The target is a DUF3253 domain-containing protein from Actinomycetes.

Target sequence: MPSGAAPEARWCSGACRRAKLTSLDRELESRLRERLATLSASVTLCPSEIARQVGSDGDGHGDWRELMEPTRRAARRLVAEGVAEITQRGAVVDPSTARGPIRIRPAR

Starting minibinder sequence: PSLKNIFLNILKELGRAGASPSEIERAIREMVRIAKRRGYSKFEIDDMFAEILDELEKAGDKKTIDVIYKVLQ

In silico complex, binder last:
């Protein structure tokens, strides 16, 4: 667990916000991992598929556009784990330098 | 209609009309300019075009797909 702020008595303090963000991050990553596990190695998906799905399924996640950056971060974590690849035009790209639209596929 | 759908429809019409890659490129650059004027960030533009790419792959429009990557990479 990343470092946390000192415990505070205030409702919805910094610790409360970090816990909610962490939960959202876990949900997006879990959904992306699940989706990738069902795809054949040659099939790619757009990050918006995950963001829209979580946004429509969740309570208060209705603004799926705000989920796009967390979803891209989740994809980069899965790339670091060796579970996913980020591609452009069917070729694997370095997530840290890629420019333009991306696709996500299983690393296998 | 959403800005994404407007752009997608224009690209489909250009494809049906036999537009050249350079004509498609000019259209996409104009779409990017329009989106920027409307306050879209570069990430929002990339995401919009990722969805458009999804639809163009279903339609088999490789020419337009190639031009999108040319403009946005």
């Amino acid at each position: 667990m990343p470092s946390g702020a000192a415990p505070e008595a205030r409702w919805c303090s910094g610790a409360c916000r970090r816990a909610k963000l962490t939960s959202l991050d876990r949900e997006l990553e879990s959904r992306l991992r699940e989706r990738l596990a069902t795809l054949s190695a040659s099939v790619t998906l757009c990050p918006s598929e995950i963001a829209r799905q979580v946004g429509s399924d969740g309570d208060g996640h209705g603004d799926w556009r705000e989920l796009m950056e967390p979803t891209r971060r989740a994809a980069r974590r899965l790339v670091a784990e060796g579970v996913a690849e980020i591609t452009q035009r069917g070729a694997v790209v370095d997530p840290s330098t890629a420019r333009g639209p991306i696709r996500i596929r299983p690393a296998r | 209609p959403s800005l994404k759908n407007i752009f997608l429809n224009i690209l489909k019409e250009l494809g049906r009309a036999g537009a050249s890659p350079s004509e498609i490129e000019r259209a996409i650059r104009e779409m990017v300019r329009i989106a920027k004027r409307r306050g879209y960030s570069k990430f929002e533009i990339d995401d919009m075009f990722a969805e458009i790419l999804d639809e163009l792959e279903k339609a088999g429009d490789k020419k337009t797909i190639d031009v999108i990557y040319k403009v946005l990479q």

All structures and changes in binding described here are computed predictions, and none has been measured.

## Mutant 1: D46G+E51A

D46G+E51A is far inferior to the starting design by the score. Both mutations lie in binder helix 3, where Asp46 rests against target Gly100 and Pro101, while Glu51 touches target Ser48 and forms a salt bridge with Arg52. The mutant cannot be placed reliably on the target. Lost contacts and glycine's tendency to loosen helices could both contribute.

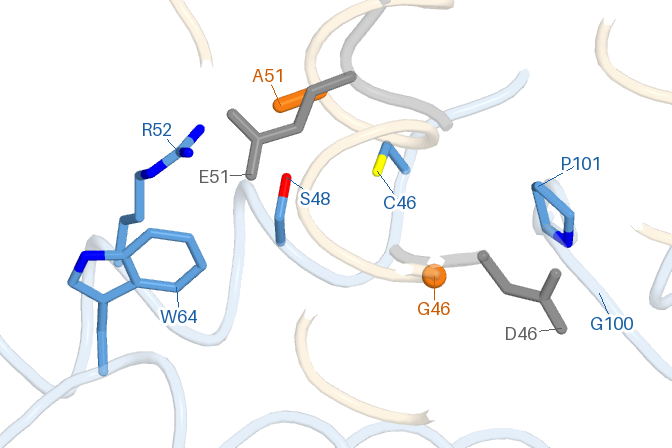
D46G+E51A near target Ser48, Arg52, Gly100 and Pro101, with old side chains in gray, new ones in orange and target residues in blue. Only one of the repeated predictions is pictured each time, with dashes for its possible hydrogen bonds; the text goes by what most predictions agree on, which may be fewer bonds.

## Mutant 2: D54F

D54F leaves predicted binding about the same and is not kept. In helix 3, binder Asp54 pairs with target Arg103 but sits near the like-charged Glu49. Phenylalanine gives up both the attraction and the repulsion while still lying against Arg103, so the changes may cancel. Elsewhere, binder Glu44 gains a salt bridge to target Arg65.

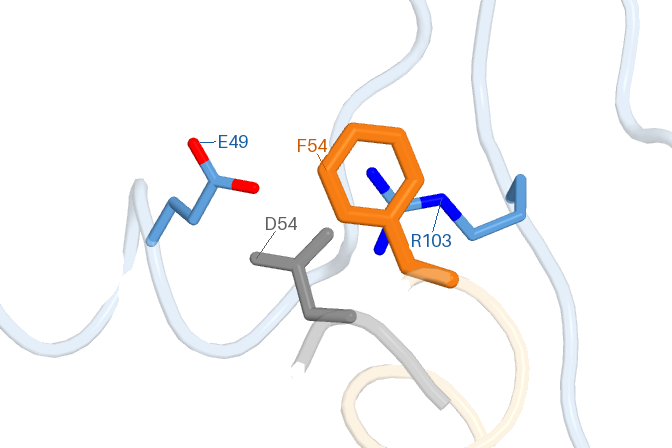
D54F beside target Glu49 and Arg103.

## Mutant 3: E51P

E51P underperforms the starting design in silico. It removes the binder's salt bridge to target Arg52 and puts a residue with no backbone NH into helix 3. Either might matter in this setting, but the binding mode is too uncertain to say.

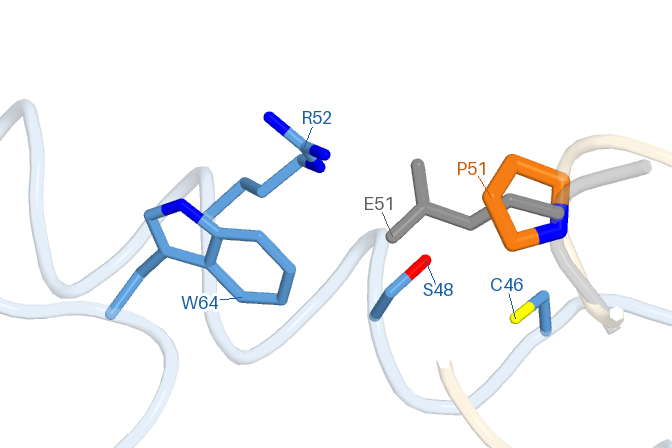
E51P, laid onto the earlier design's pose, near target Ser48, Arg52 and Trp64.

## Mutant 4: A50V+E51L+L72N

The predicted effect of A50V+E51L+L72N is negative. Binder Ala50, which touches target Cys46, becomes bulkier, and Glu51 loses its charge. In helix 4, binder Leu72 turns polar where it meets target Pro101. No dependable complex emerges, and the three effects cannot be separated.

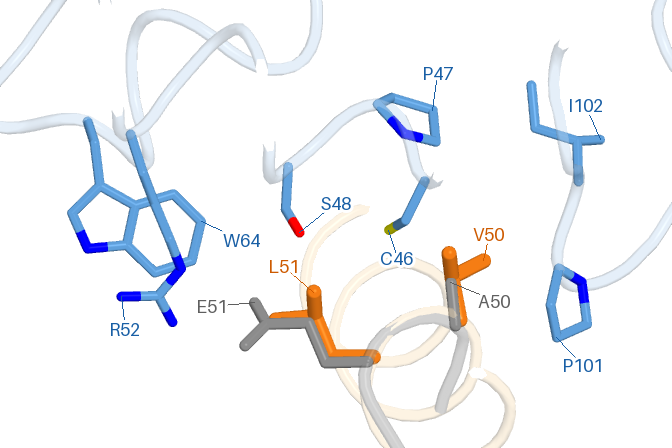
A50V and E51L, laid onto the earlier design's pose, near target Cys46, Ser48 and Arg52.

## Mutant 5: K4Y

With K4Y, predicted binding is weaker. Binder Lys4, in helix 1, lies near target Arg52, so removing its positive charge should relieve some repulsion. Yet the mutant has no well-defined placement, and the contacts do not explain the loss.

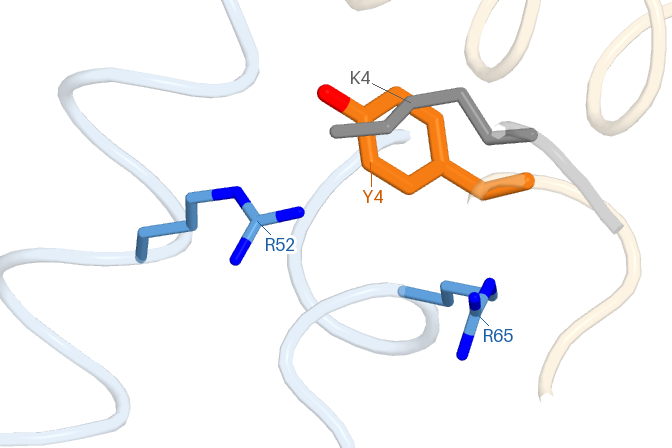
K4Y near target Arg52 and Arg65.

## Mutant 6: D46N+E57M+L72V

D46N+E57M+L72V is predicted to be harmful. Binder Asp46 loses its charge beside target Gly100 and Pro101, and Leu72 is shortened beside the same proline. Binder Glu57, in helix 3, has no lasting contact to lose. A poorer fit to this target loop is plausible, although the mutant's position is uncertain.

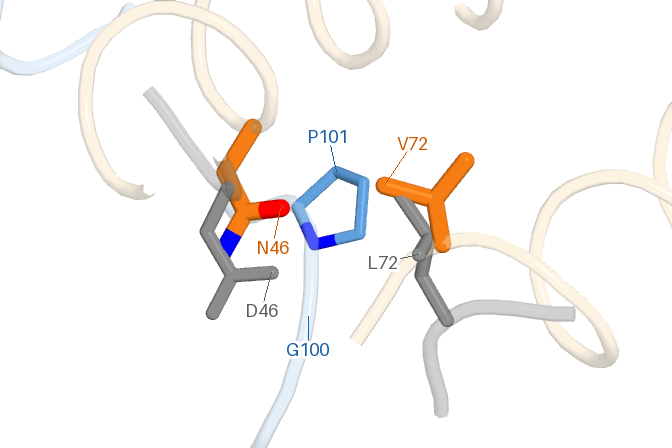
D46N and L72V beside target Gly100 and Pro101.

## Mutant 7: D46N+D54E

By the score, D46N+D54E is inferior to the starting design. Binder residue 46 is again neutralized, while residue 54 keeps its charge on a longer side chain near target Glu49 and Arg103. The model gives no trustworthy arrangement. Every mutant lacking Asp46 has lost ground, which suggests that it matters, though it is never changed alone.

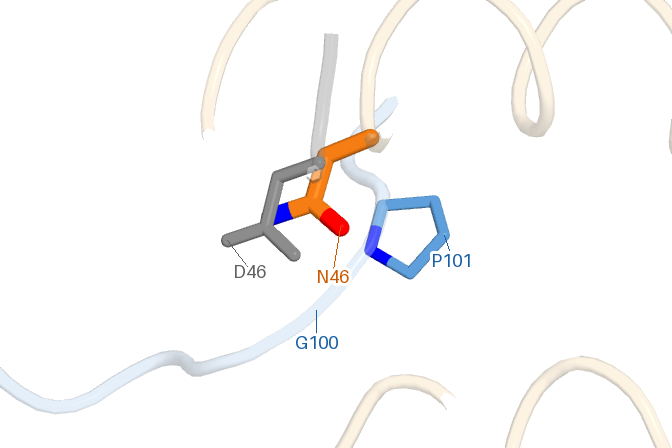
D46N beside target Gly100 and Pro101.

## Mutant 8: K42D

K42D is predicted to be harmless but brings no gain, so the starting design remains the running best. Neither lysine nor aspartate at this helix 3 position makes steady contact with the target, which may be why reversing the charge matters so little here.

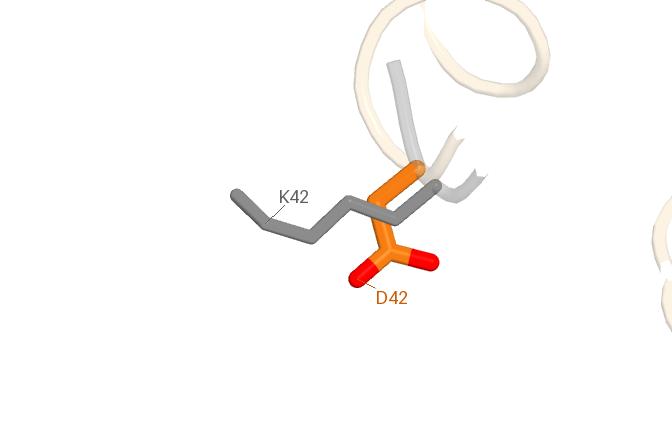
K42D, with no target residue close enough to draw.

## Mutant 9: A50S+D54F

A50S+D54F outperforms the starting design in silico and becomes the running best. Where binder Ala50 simply touched target Cys46, serine hydrogen-bonds to the backbone of target Ile102, and engages Arg103 through both its side chain and its backbone. Binder Phe54 lies against Arg103, and Glu44 pairs with target Arg65.

Since D54F alone was neutral, the gain probably comes from Ser50, by itself or in concert with the phenylalanine. A small hydroxyl is well suited to meeting exposed backbone where the target's loop runs into a strand.

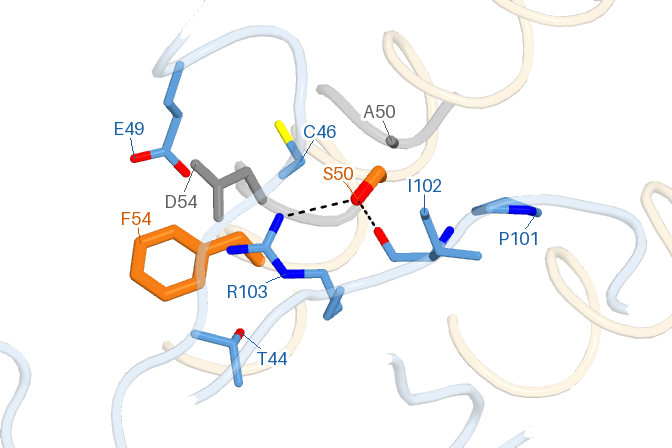
A50S+D54F near target Cys46, Glu49, Ile102 and Arg103.

## Mutant 10: Y40W+D47F

Y40W+D47F weakens predicted binding relative to the running best. In a binder loop, Tyr40 hydrogen-bonds to target Arg65, whereas tryptophan only leans on it. In helix 3, Phe47 keeps contact with target Pro47, Ser48 and Met68 and adds Thr71, but forfeits the aspartate's salt bridge to Arg72 and hydrogen bond to the Ser48 backbone. Extra bulk apparently does not repay the lost polar interactions.

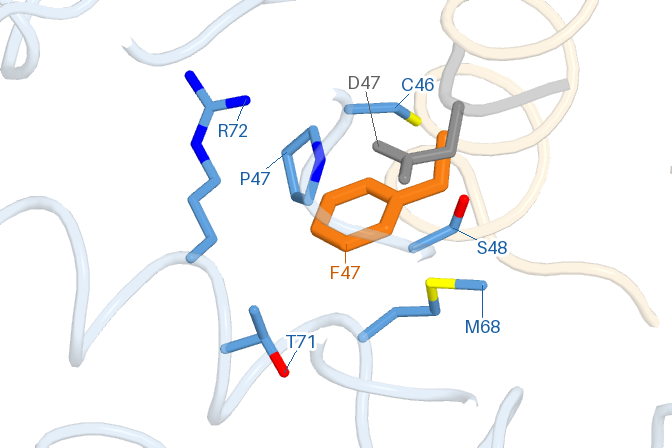
D47F among target Pro47, Ser48, Met68, Thr71 and Arg72.

## Mutant 11: K4Y

On the running best, K4Y has a negative predicted effect. Neither residue at binder position 4 engages the target here, and the only addition is a contact between binder Asp47 and target Cys46. Nothing at the interface accounts for the decline.

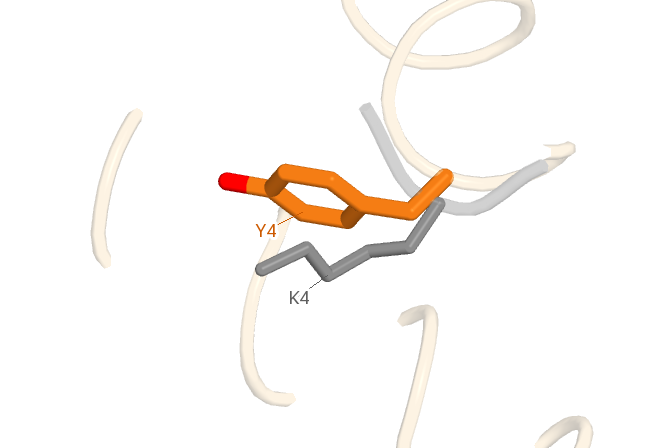
K4Y, with no target residue within drawing range.

## Mutant 12: I10V

I10V is superior by the score and joins A50S+D54F in the running best. It trims one methyl group from binder helix 1, at a position that has no steady target contact before or after. The effect may be indirect, perhaps through the fit between the binder's helices.

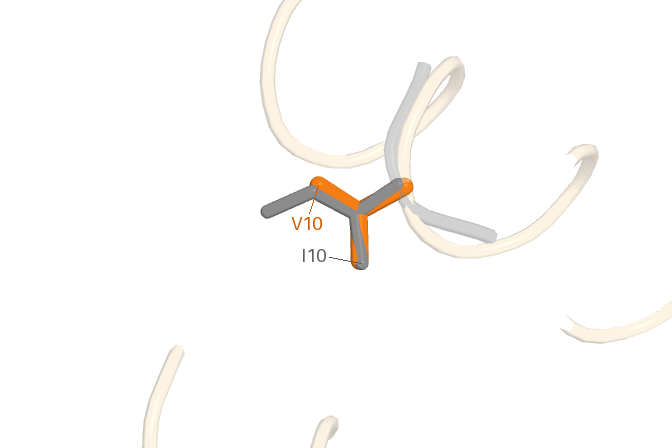
I10V, with no target residue near enough to show.

## Mutant 13: K4Y

With Val10 in place, K4Y makes predicted binding much weaker. Binder residue 4 still makes no lasting contact, while binder Asp47 loses its hydrogen bond to the backbone of target Ser48. That suggests a subtle rearrangement, but hardly explains so large a drop.

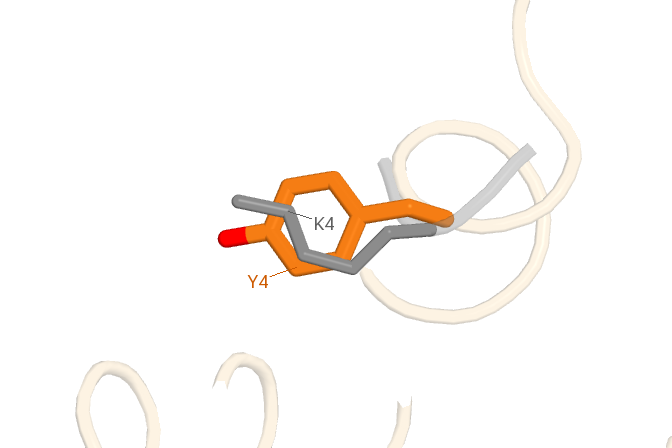
K4Y, with no target residue in the immediate vicinity.

## Mutant 14: L72E

L72E is predicted to be very harmful. Binder Leu72 offers a nonpolar surface to the ring of target Pro101, and with glutamate there the complex is no longer modelled with confidence. A charge is probably costly to bury here. The earlier asparagine and valine, though accompanied by other mutations, also fit a preference for a sizeable hydrophobic residue.

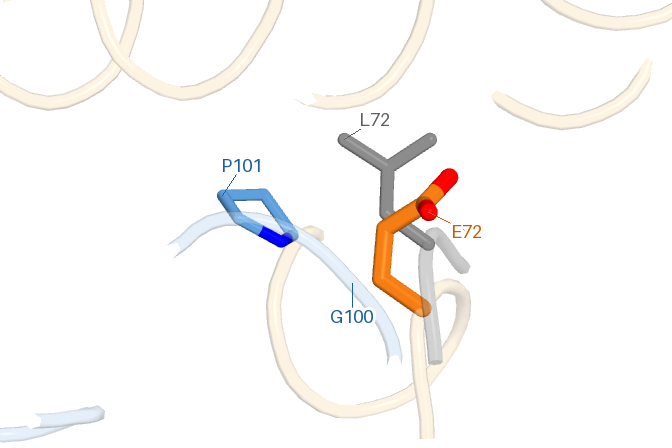
L72E beside target Gly100 and Pro101.

## Mutant 15: K4Y+R26K

K4Y+R26K underperforms the running best by a wide margin in silico. Neither binder position holds a target contact before or after, and R26K preserves the charge in helix 2. K4Y alone was similarly damaging, so R26K need not be responsible. The contacts offer no mechanism.

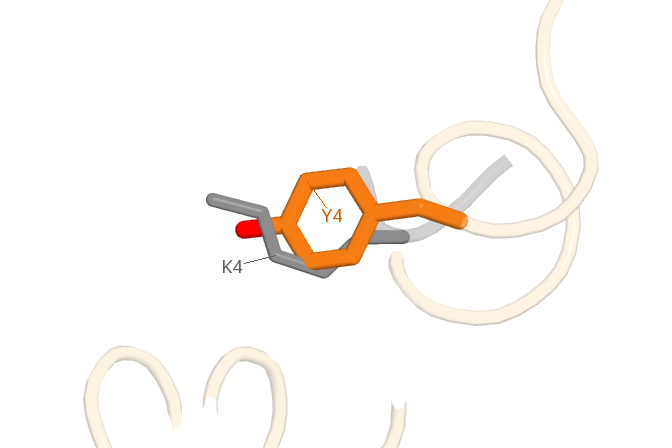
K4Y, with no neighboring target residue to display.

## Mutant 16: F54E

The predicted effect of F54E is strongly negative. Glutamate forms a salt bridge with target Arg103, but the aromatic contact disappears, as does the hydrogen bond from the backbone of binder Ser50 to that arginine. Aspartate and phenylalanine were interchangeable alongside Ala50, so the ring may matter chiefly by positioning Arg103 for Ser50.

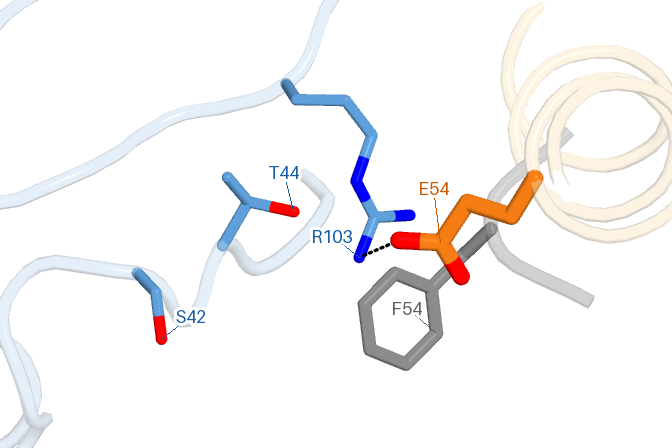
F54E near target Ser42, Thr44 and Arg103.

## Mutant 17: K4Y+K42D+E51P

K4Y+K42D+E51P is far superior by the score, and all three mutations enter the running best. The binder shifts on the target. Its Tyr4 now lies against target Trp64 and Arg65, where lysine made no steady contact. Binder Lys42 only grazed target Gly100, but Asp42 engages Arg99 with a salt bridge and a backbone hydrogen bond.

Binder Pro51 gives up the glutamate's hydrogen bond to target Ser48 and salt bridge to Arg52, and nestles against Ser48, Trp64 and Met68, a largely nonpolar patch that suits its ring. Binder Asp46 also reaches target Arg99, while Glu44 loses target Arg65 and ends up near the like-charged Glu69.

Tried singly, K4Y and E51P were unfavorable and K42D was neutral. The new contacts therefore seem to depend on the shifted pose, and perhaps on the mutations already carried, so no single change can take the credit.

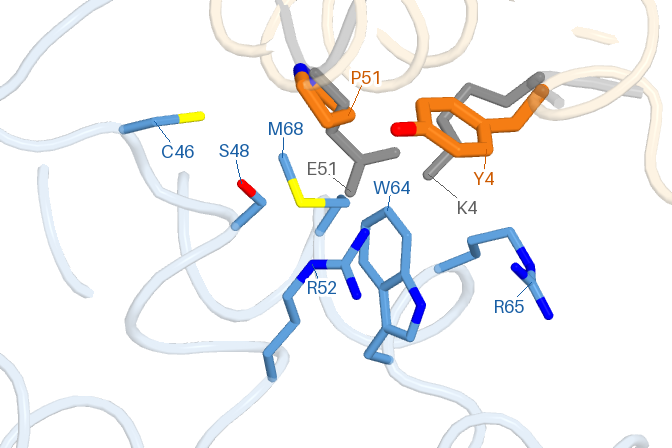
E51P and K4Y, with the old binder laid onto the new pose, near target Ser48, Trp64, Arg65 and Met68.

## Mutant 18: R37E+F43D+S50D

Predicted binding is weaker with R37E+F43D+S50D. Binder residue 37, in helix 2, stays out of contact. In helix 3, Phe43 lies against target Arg72 and Arg99, and aspartate there reaches neither. Binder Asp50 retains the hydrogen bond to the target Ile102 backbone and gains a salt bridge to Arg72, while binder Asp47 loses its close fit against that arginine. Losing the ring or crowding acids together could outweigh the new pairing.

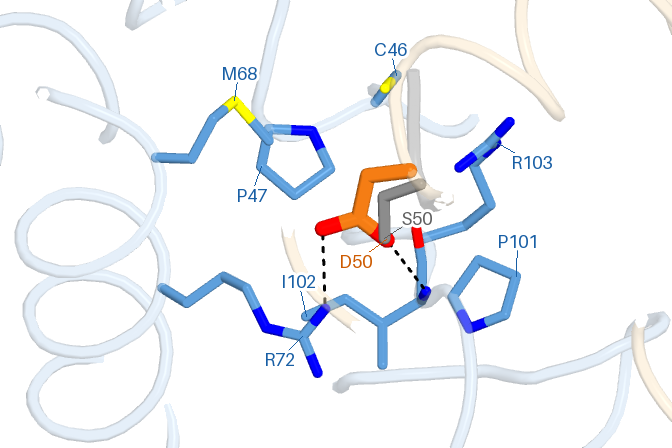
S50D among target Pro47, Met68, Arg72, Pro101 and Ile102.

## Mutant 19: F54I+D66W

F54I+D66W is predicted to be highly harmful. Binder Phe54 spans target Cys46, Glu49 and Arg103, but isoleucine reaches only Cys46. In helix 4, binder Asp66 pairs with target Arg89, which tryptophan merely brushes. Two target arginines thus lose a partner, and either loss could contribute.

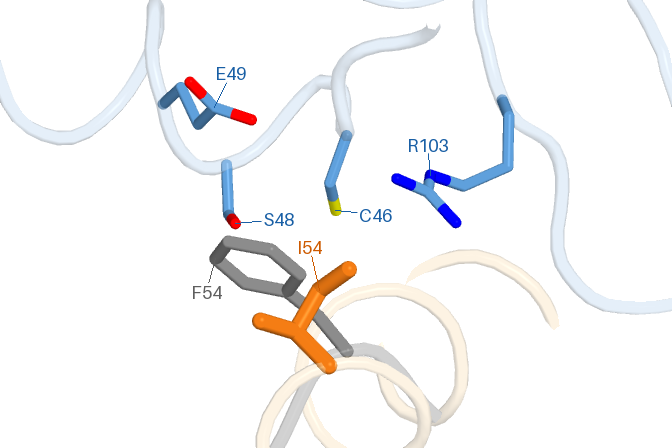
F54I near target Cys46, Glu49 and Arg103.

## What the predictions favor

The best design overall is mutant 17, which carries K4Y+I10V+K42D+A50S+E51P+D54F and has much stronger predicted binding than the start.

Final sequence: PSLYNIFLNVLKELGRAGASPSEIERAIREMVRIAKRRGYSDFEIDDMFSPILFELEKAGDKKTIDVIYKVLQ

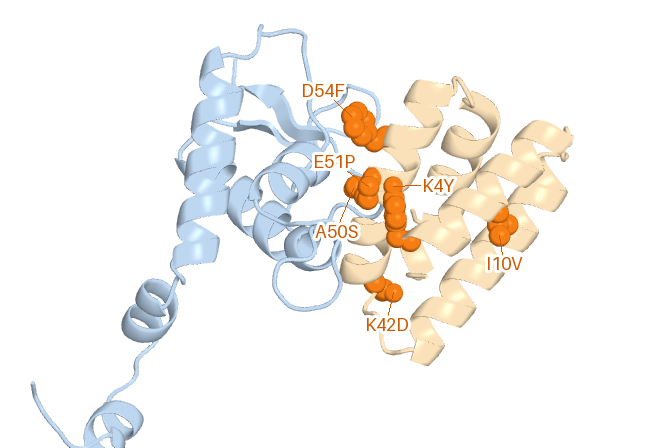
The final complex, with the target in pale blue, the binder in pale orange and side chains that differ from the start as orange spheres.

The predictions favor a binder whose helices 3 and 4 embrace the target loop from Arg99 to Ile102. Binder Phe49, Leu53, Ile68 and Tyr69 surround target Pro101, with Leu72 against Gly100. The loop's backbone makes hydrogen bonds with binder Asp46, Ser50, Tyr69 and Gln73, and a small polar side chain suits position 50.

The surrounding target arginines take both acids and rings. Binder Asp42 and Asp46 pair with target Arg99, Asp47 with Arg72, Glu57 with Arg103, and Asp66 with Arg89, although not all of these pairs are tested individually. Binder Phe43 lies against target Arg72 and Arg99, and Phe54 against Arg103. Binder Tyr4 and Pro51 cover the patch around target Trp64, but are favored only in combination, alongside Asp42 in the shifted pose. Val10 appears to help from outside the interface.

The models argue against a charge at binder position 72 and against trading the ring at 54 for an acid once Ser50 is present. Less directly, they disfavor removing the aspartates at 46, 47 and 66 or the ring at 43. An added salt bridge is no guarantee of stronger predicted binding when it comes at the expense of aromatic contacts or backbone hydrogen bonds.